# Fitting a Minibinder to a Histidine Kinase Surface

How can a small protein cover a surface where charged, polar and greasy side chains lie side by side? Burying hydrocarbon is generally favorable, but polar groups stripped of water need new partners. This is the problem posed by a largely helical site on a histidine kinase from Nocardiaceae.

Target sequence: MATVPSGVALSDAAERSSRDAYSRSDSERIDHILITMRRALRQVEAIGSVDVELLERNSTAGLVIERVLANLTDMAFDINCHVSRASSGRTPQTFSESCEGAIRSGLIDRELASELMPADGPHHVVMQLCLDTEPEQVEAVVARALSAFQEFEQRATEWAGRGDVV

Starting binder, 70 residues: SEAETERKLEEFIDAFDGMVIEGQSNDKALIRSLISQARELKKIYEDAGYDDVAKEVQFHLEIAEYMDAQ

In silico complex, binder last:
């Protein structure tokens, strides 16, 4: 990720031109992240129902699902950081801080933020479920994570479409 | 072109998913083709500064390399 040029003491014209280009680059990055999120969501859906039988029969599918869910979390963090910086100039340092910044910016509400931050995370739960578990818990955990990231993607798309990125 | 690169990425992901879903982990020619595609795509997206996409490709590359070693 390119370095934000905040704090650089240069000529006003050069700073403004650089900041304007960087803001447009940030908007292009958010749009590209959203495309990547949609692809990741489609990938999990294409693999199909994630239950104990699938994970026992096809451990590679389990690894893919775990990695995709971890990537979705990282992408949500990146978007939260861009939105927080655009709204308040602050760059969150943790996922929890990034969700608070996103709430203050109006990107998400507290209920969605809590669904994005389960105690163990959805990717960790998938790995634990390979060991022993109830089938409905596996499907429900993955479905809930997908629903949360789908709602996040929709909200981020609407937020970016308002042209609020500075 | 960026549109051509995006099309290649989507074809790669679709082919990779098909390999996993259909249990084609013993098709060494397919696996090695996917490894080659992943390496090309990773370099393109790293050079373009799209680190999130490059990381997505890198994870798929690691899985394909693991399968090739089996």
């Amino acid at each position: 990720m390119a370095t934000v040029p905040s704090g650089v003491a240069l000529s006003d014209a050069a700073e403004r031109s650089s900041r304007d280009a960087y803001s447009r680059s940030d908007s292009e990055r958010i749009d590209h992240i959203l495309i990547t999120m949609r692809r990741a969501l489609r990938q999990v859906e294409a693999i199909g129902s994630v239950d104990v039988e699938l994970l026992e029969r096809n451990s590679t599918a389990g690894l893919v699902i775990e990695r995709v869910l971890a990537n979705l979390t990282d992408m949500a963090f990146d978007i939260n950081c861009h939105v927080s910086r655009a709204s308040s100039g602050r760059t969150p340092q943790t996922f929890s801080e990034s969700c608070e910044g996103a709430i203050r910016s109006g990107l998400i509400d507290r209920e969605l933020a809590s669904e994005l931050m389960p105690a163990d995370g959805p990717h960790h739960v998938v790995m634990q479920l390979c060991l022993d578990t109830e089938p409905e818990q596996v499907e429900a955990v993955v479905a809930r994570a997908l629903s949360a990231f789908q709602e996040f993607e929709q909200r981020a798309t609407e937020w970016a479409g308002r042209g609020d990125v500075v | 072109s960026e549109a051509e690169t995006e099309r290649k990425l989507e074809e790669f992901i679709d082919a990779f998913d098909g390999m996993v879903i259909e249990g084609q982990s013993n098709d060494k020619a397919l696996i090695r083709s996917l490894i080659s595609q992943a390496r090309e795509l990773k370099k393109i997206y790293e050079d373009a500064g799209y680190d999130d996409v490059a990381k997505e490709v890198q994870f798929h590359l690691e899985i394909a390399e693991y399968m090739d070693a089996q």

Every structure and binding outcome here is computed rather than measured. Each round makes replacements in the current lead, initially the starting binder. Residues belong to the binder unless assigned to the target.

## Round 1

How does Tyr50 to His affect recognition of the target?

Prediction: Recognition looks essentially the same. Tyr50, in a loop, rests against target His32, whereas histidine finds no lasting partner. That contact appears dispensable, but with nothing gained, the starting binder remains the current lead.

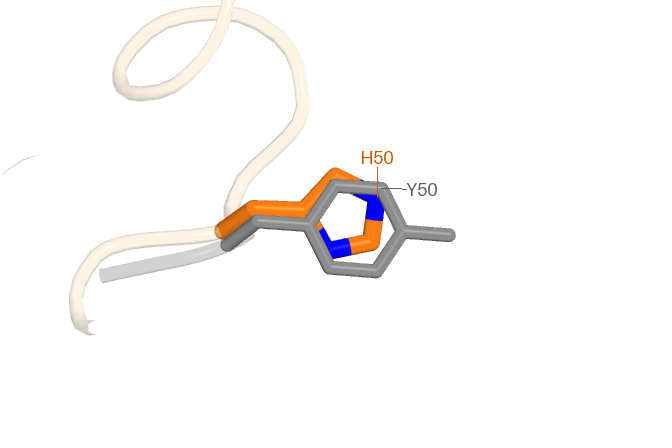
Tyr50 to His, with the old side chain gray and the new orange; target residues, blue in other close-ups, are too distant to draw. Only one of the repeated predictions is pictured each time, with dashes for its possible hydrogen bonds; a bond that most other predictions lack is treated as absent in the text.

## Round 2

Does pairing Lys55 to Arg with Phe59 to Gln sacrifice binding strength?

Prediction: No, modelled strength is preserved. On helix 3, Lys55 has no steady partner, and arginine only grazes target Asn71, Asp74 and Asp78. Phe59 lies against target Arg67 and Asn71; glutamine keeps the former contact and hydrogen-bonds to the latter. An aromatic ring seems unnecessary here, though neither replacement is kept.

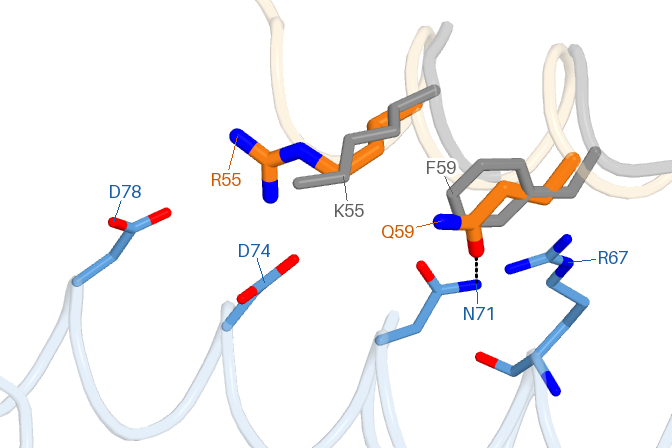
Lys55 to Arg and Phe59 to Gln, with target Arg67, Asn71, Asp74 and Asp78.

## Round 3

Should I worry that Glu56 to Arg with Ile63 to Val might wreck binding?

Prediction: Yes, binding is expected to worsen greatly. On helix 3, Glu56 touches target Thr36 and forms a salt bridge with target Arg39, while Ile63 meets target Val64. The variant cannot be placed reliably. Charge reversal plausibly repels the target's arginine, but the shorter valine could also contribute.

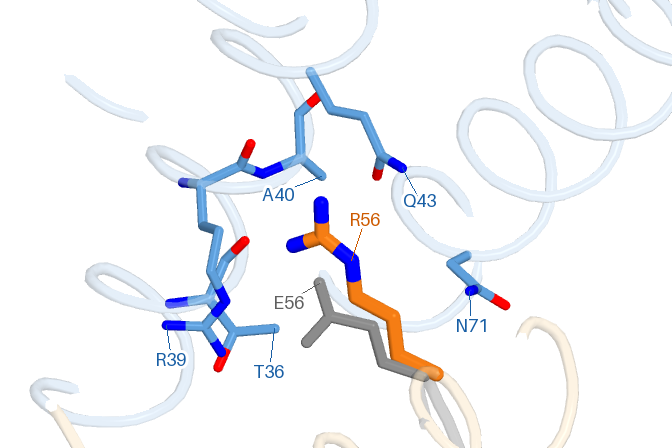
Glu56 to Arg, overlaid near target Thr36, Arg39 and Gln43.

## Round 4

What is the verdict on Asp51 to Leu?

Prediction: Neutral. Neither side chain at this helix 3 position engages the target steadily, which may explain why trading charge for hydrocarbon matters so little. Asp51 stays.

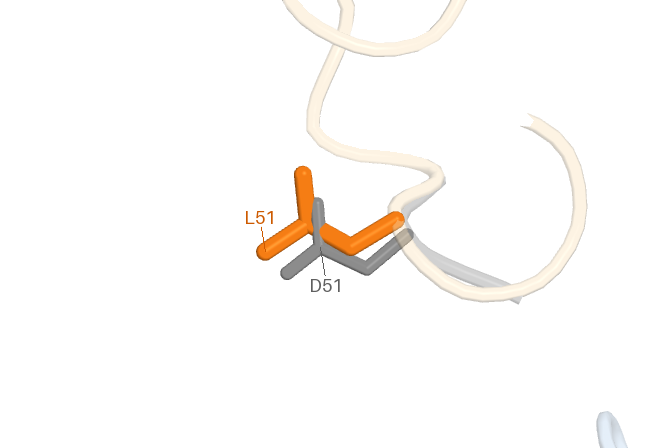
Asp51 to Leu, with no target residue near enough to draw.

## Round 5

Could you explain the effect of Val20 to Ser on recognition?

Prediction: Recognition is expected to suffer. Val20, on helix 1, nestles against target Thr60 and Ala61 while its backbone hydrogen-bonds to target Asn58. The serine variant has no dependable pose. Serine offers the same backbone, so lost nonpolar packing is the likelier cause.

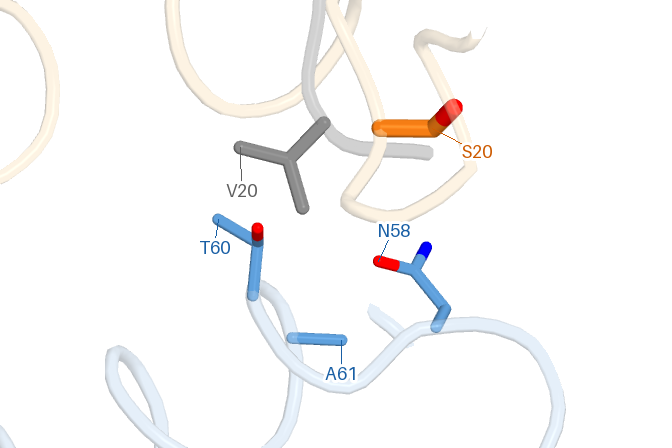
Val20 to Ser, overlaid near target Asn58, Thr60 and Ala61.

## Round 6

Does Val20 to His cost binding strength?

Prediction: Yes, predicted strength falls sharply. Valine's fit against target Thr60 and Ala61 gives way to an uncertain arrangement. Serine is smaller and histidine larger, but both are more polar, suggesting that this spot prefers compact hydrocarbon.

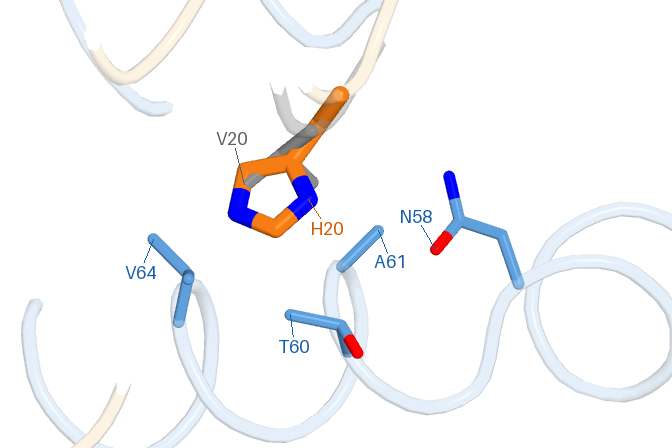
Val20 to His, overlaid near target Asn58, Thr60, Ala61 and Val64.

## Round 7

I'm worried Ile13 to Met might spoil binding. Should I be?

Prediction: Yes, binding is predicted to worsen. Ile13, on helix 1, only brushes target Arg39, and the variant's placement is unresolved. Contacts do not explain the loss; perhaps isoleucine supports the binder's own fold.

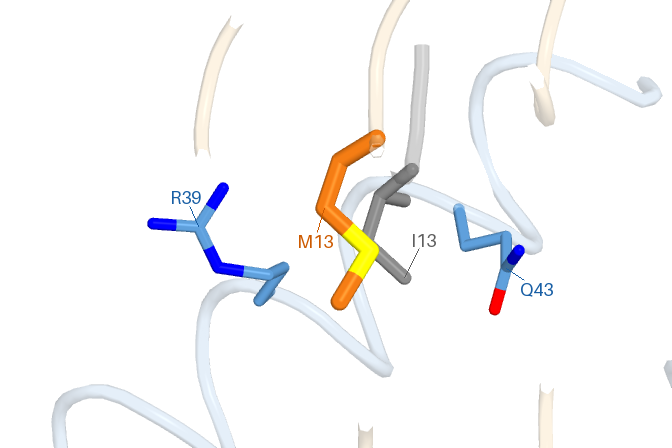
Ile13 to Met, with target Arg39 and Gln43.

## Round 8

What is the verdict on Glu6 to Asp with His60 to Tyr?

Prediction: Detrimental. Glu6, on helix 1, skims target Arg39, while His60, on helix 3, hydrogen-bonds to target Gln43. No trustworthy pose emerges afterward. Bulkier tyrosine may disrupt that bond, although the shortened acid could share the blame.

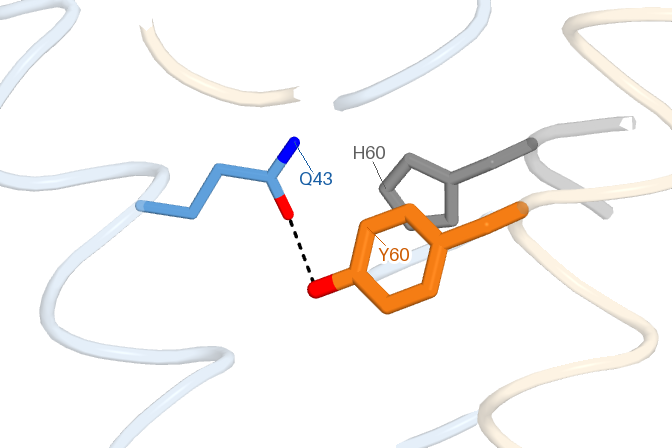
His60 to Tyr, with target Gln43.

## Round 9

What does Glu56 to Asp do to recognition?

Prediction: Modelled recognition suffers. Glutamate reaches target Thr36 and Arg39, whereas the aspartate variant cannot be positioned with confidence. Aspartate keeps the charge but is one carbon shorter, so the salt bridge probably depends on reach too.

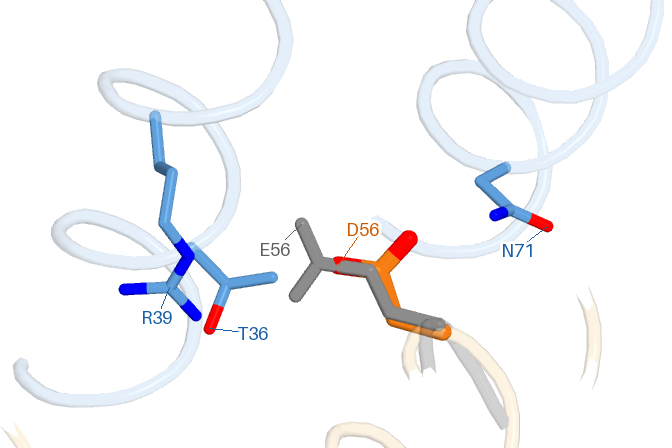
Glu56 to Asp, overlaid near target Thr36, Arg39 and Asn71.

## Round 10

Does combining Ser25 to Asp with Phe59 to Ser sacrifice strength?

Prediction: No, computed strength improves, and both replacements enter the current lead. Loop residue Ser25 has no steady partner, while aspartate lightly touches target Thr60. Ser59 trades the ring's packing against target Arg67 and Asn71 for a hydrogen bond to that asparagine. Elsewhere, Val20 gains contact with target Val64, and Asp52 hydrogen-bonds to target His32. A smaller residue at 59 may let the helices settle differently, but neither replacement can be credited alone.

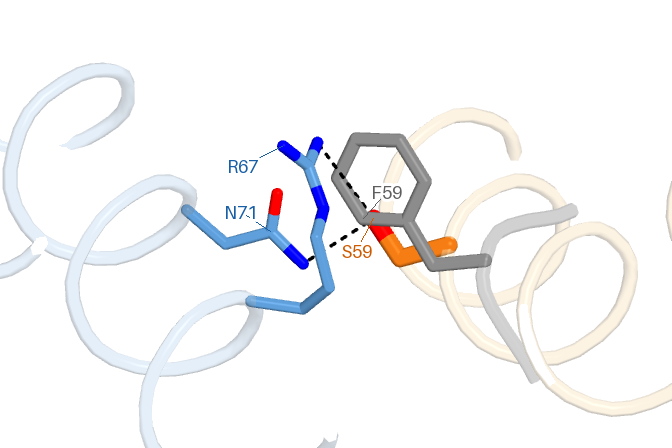
Phe59 to Ser, with target Arg67 and Asn71.

## Round 11

Is there reason to fear for binding with Ser59 to Asp?

Prediction: Yes, binding is expected to weaken. The hydrogen bond to target Asn71 disappears, and aspartate merely grazes target Leu63. The binder shifts, losing the Glu10 salt bridge to target Arg39 and the contacts just gained by Val20 and Asp52. A short carboxylate may be hard to accommodate here, even near target Arg67.

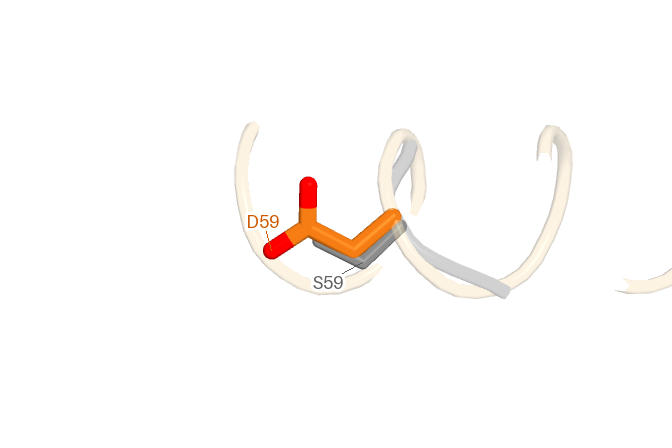
Ser59 to Asp, with no target residue within drawing range.

## Round 12

What is the verdict on Val53 to Thr with His60 to Asn?

Prediction: Detrimental. On helix 3, Val53 lightly touches target His32, Thr36 and Arg39, and His60 hydrogen-bonds to target Gln43. The variant sits differently, with neither new residue steadily engaged. Asparagine may fall short of the target's glutamine, but added polarity at 53 could also matter.

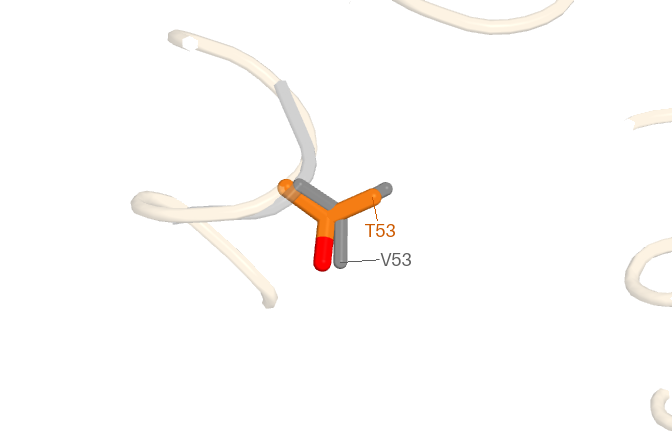
Val53 to Thr, with no target residue close enough to show.

## Round 13

How does recognition respond to Met67 to Tyr?

Prediction: Recognition is predicted to suffer badly. Met67, on helix 3, leans on target Thr60; with tyrosine, no convincing pose emerges. A rigid ring may crowd a space that flexible methionine can fit.

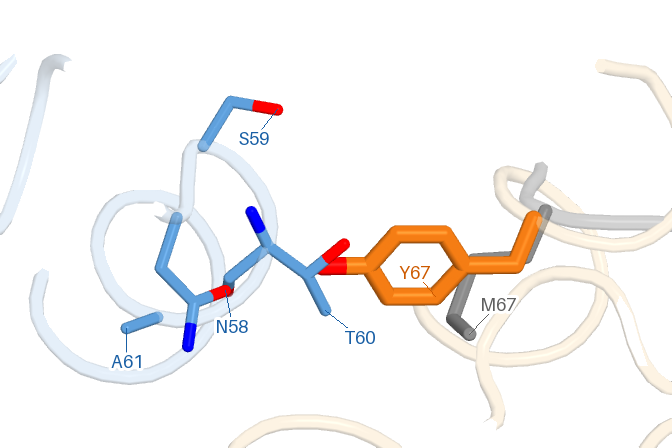
Met67 to Tyr, overlaid near target Asn58, Thr60 and Ala61.

## Round 14

Does Val20 to Arg give up binding strength?

Prediction: Yes, a great deal of modelled strength is lost. In the current lead, valine fits against target Thr60, Ala61 and Val64. Long, charged arginine leaves the pose uncertain, reinforcing the inference that this position needs something small and nonpolar.

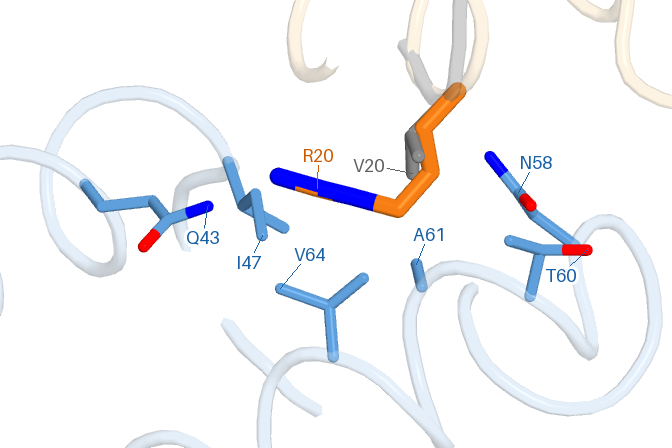
Val20 to Arg, overlaid near target Gln43, Ile47, Asn58, Thr60, Ala61 and Val64.

## Round 15

Should I worry that Asp52 to Ala might undermine binding?

Prediction: No, it is expected to enhance binding, and Ala52 joins the current lead. Asp52, on helix 3, hydrogen-bonds to target His32 and Thr36 and presses against target Ile33 and Thr36. Alanine instead sits against target Ile33 and Met75. Ser59 gains contact with target Arg67, while Val20 loses target Val64. Removing a charge from beside greasy side chains plausibly outweighs the lost hydrogen bonds.

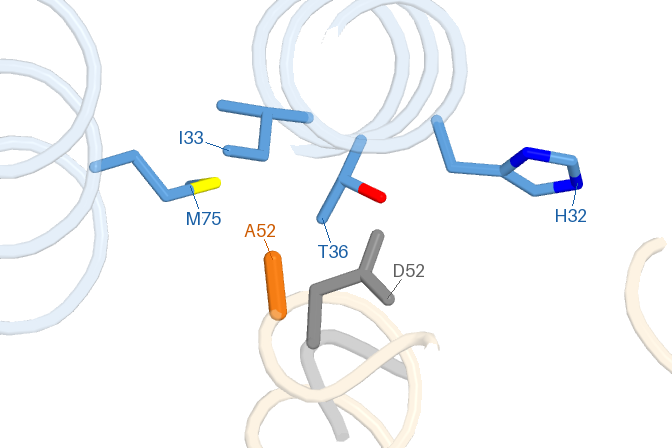
Asp52 to Ala, with target His32, Ile33, Thr36 and Met75.

## Round 16

What is the verdict on Phe16 to Asp?

Prediction: Strongly detrimental. Phe16, on helix 1, makes only glancing contact with target Gln43 and Val64, yet the variant has no reliable placement. Such light contacts hardly explain the loss. The ring may brace the binder's core, where a charge would be costly.

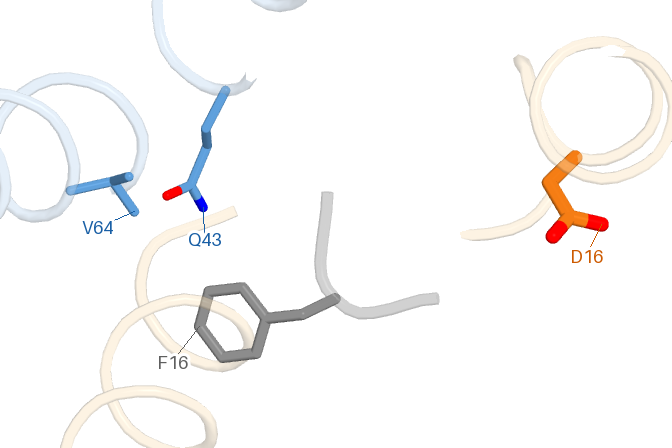
Phe16 to Asp, overlaid near target Gln43 and Val64.

## Round 17

Could you help me understand how Met67 to Leu affects recognition?

Prediction: Modelled recognition improves greatly, and Leu67 enters the current lead. Leucine touches target Thr60 more lightly than methionine does, while Asp25 now settles against that threonine. Leucine is shorter than methionine or tyrosine and favors helices, so it may steady helix 3 while leaving room for the loop.

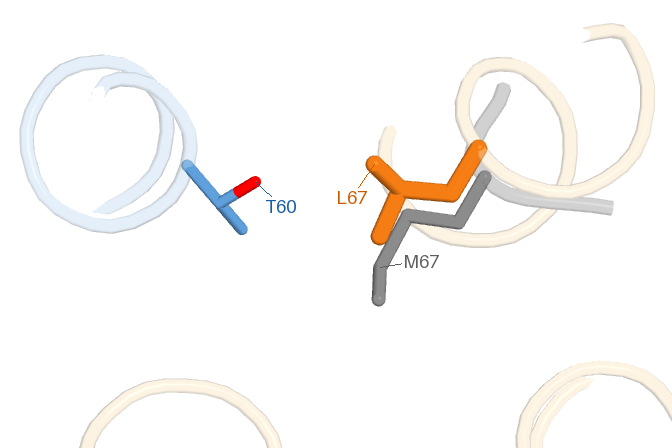
Met67 to Leu, with target Thr60.

## Round 18

Does Asp25 to Thr sacrifice binding strength?

Prediction: Yes, predicted strength drops. Both side chains rest against target Thr60, but only aspartate hydrogen-bonds to it. Its carboxylate probably offers a better-placed acceptor than threonine's hydroxyl, and Asp25 stays.

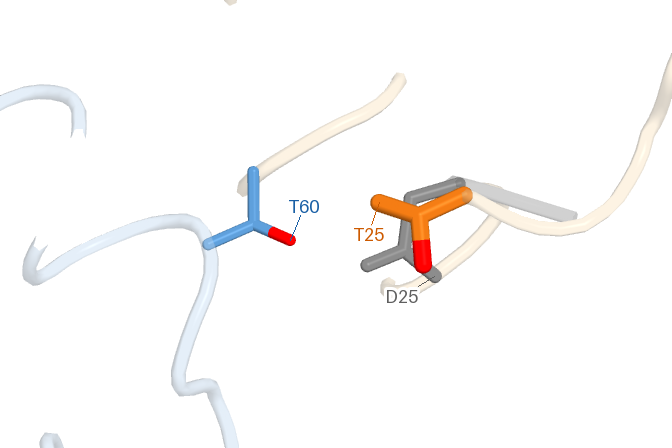
Asp25 to Thr, with target Thr60.

## What the target asks of a binder

The best design overall carries Ser25 to Asp, Asp52 to Ala, Phe59 to Ser and Met67 to Leu, and is predicted to bind far better than the start.

Final sequence: SEAETERKLEEFIDAFDGMVIEGQDNDKALIRSLISQARELKKIYEDAGYDAVAKEVQSHLEIAEYLDAQ

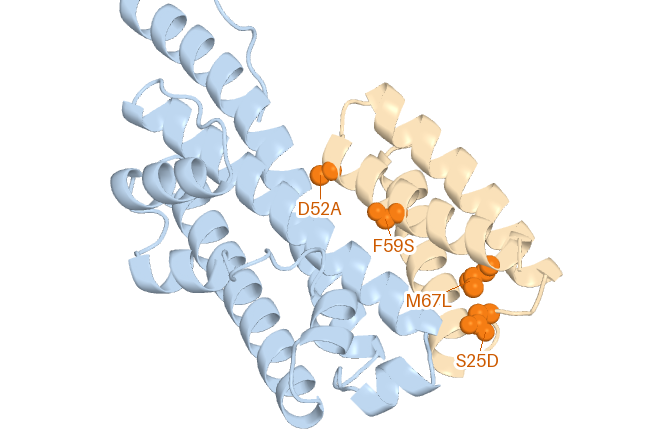
The final complex, with the target pale blue, the binder pale orange and side chains differing from the start as orange spheres.

The predictions favor nonpolar side chains against the target's hydrocarbon patches: compact Val20 at target Thr60 and Ala61, Ile21 at target Ala46 and Ile47, small Ala52 at target Ile33 and Met75, and Ile63 and Tyr66 around target Leu63. Leucine is preferred at 67, and Ile13 and Phe16 seem worth keeping despite their light contacts.

They also favor complementary charges with enough reach. Glu56 pairs with target Arg39, Glu10 with target Arg39 and Arg42, Glu62 with target Arg67, and Lys55 with target Asp74. Hydrogen bonds join Asp17 and His60 to target Gln43, Asp25 to target Thr60, and Ser59 to target Asn71. Several of these roles are read from the modelled complex without a replacement that isolates them.

The predictions argue against polar or bulky residues at 20, a shorter acid at 56, tyrosine at 67, and aspartate at 16, 52 or 59. Although the site is rich in arginine, they favor acids where a partner is within reach, and well-fitted hydrocarbon where the surface is greasy.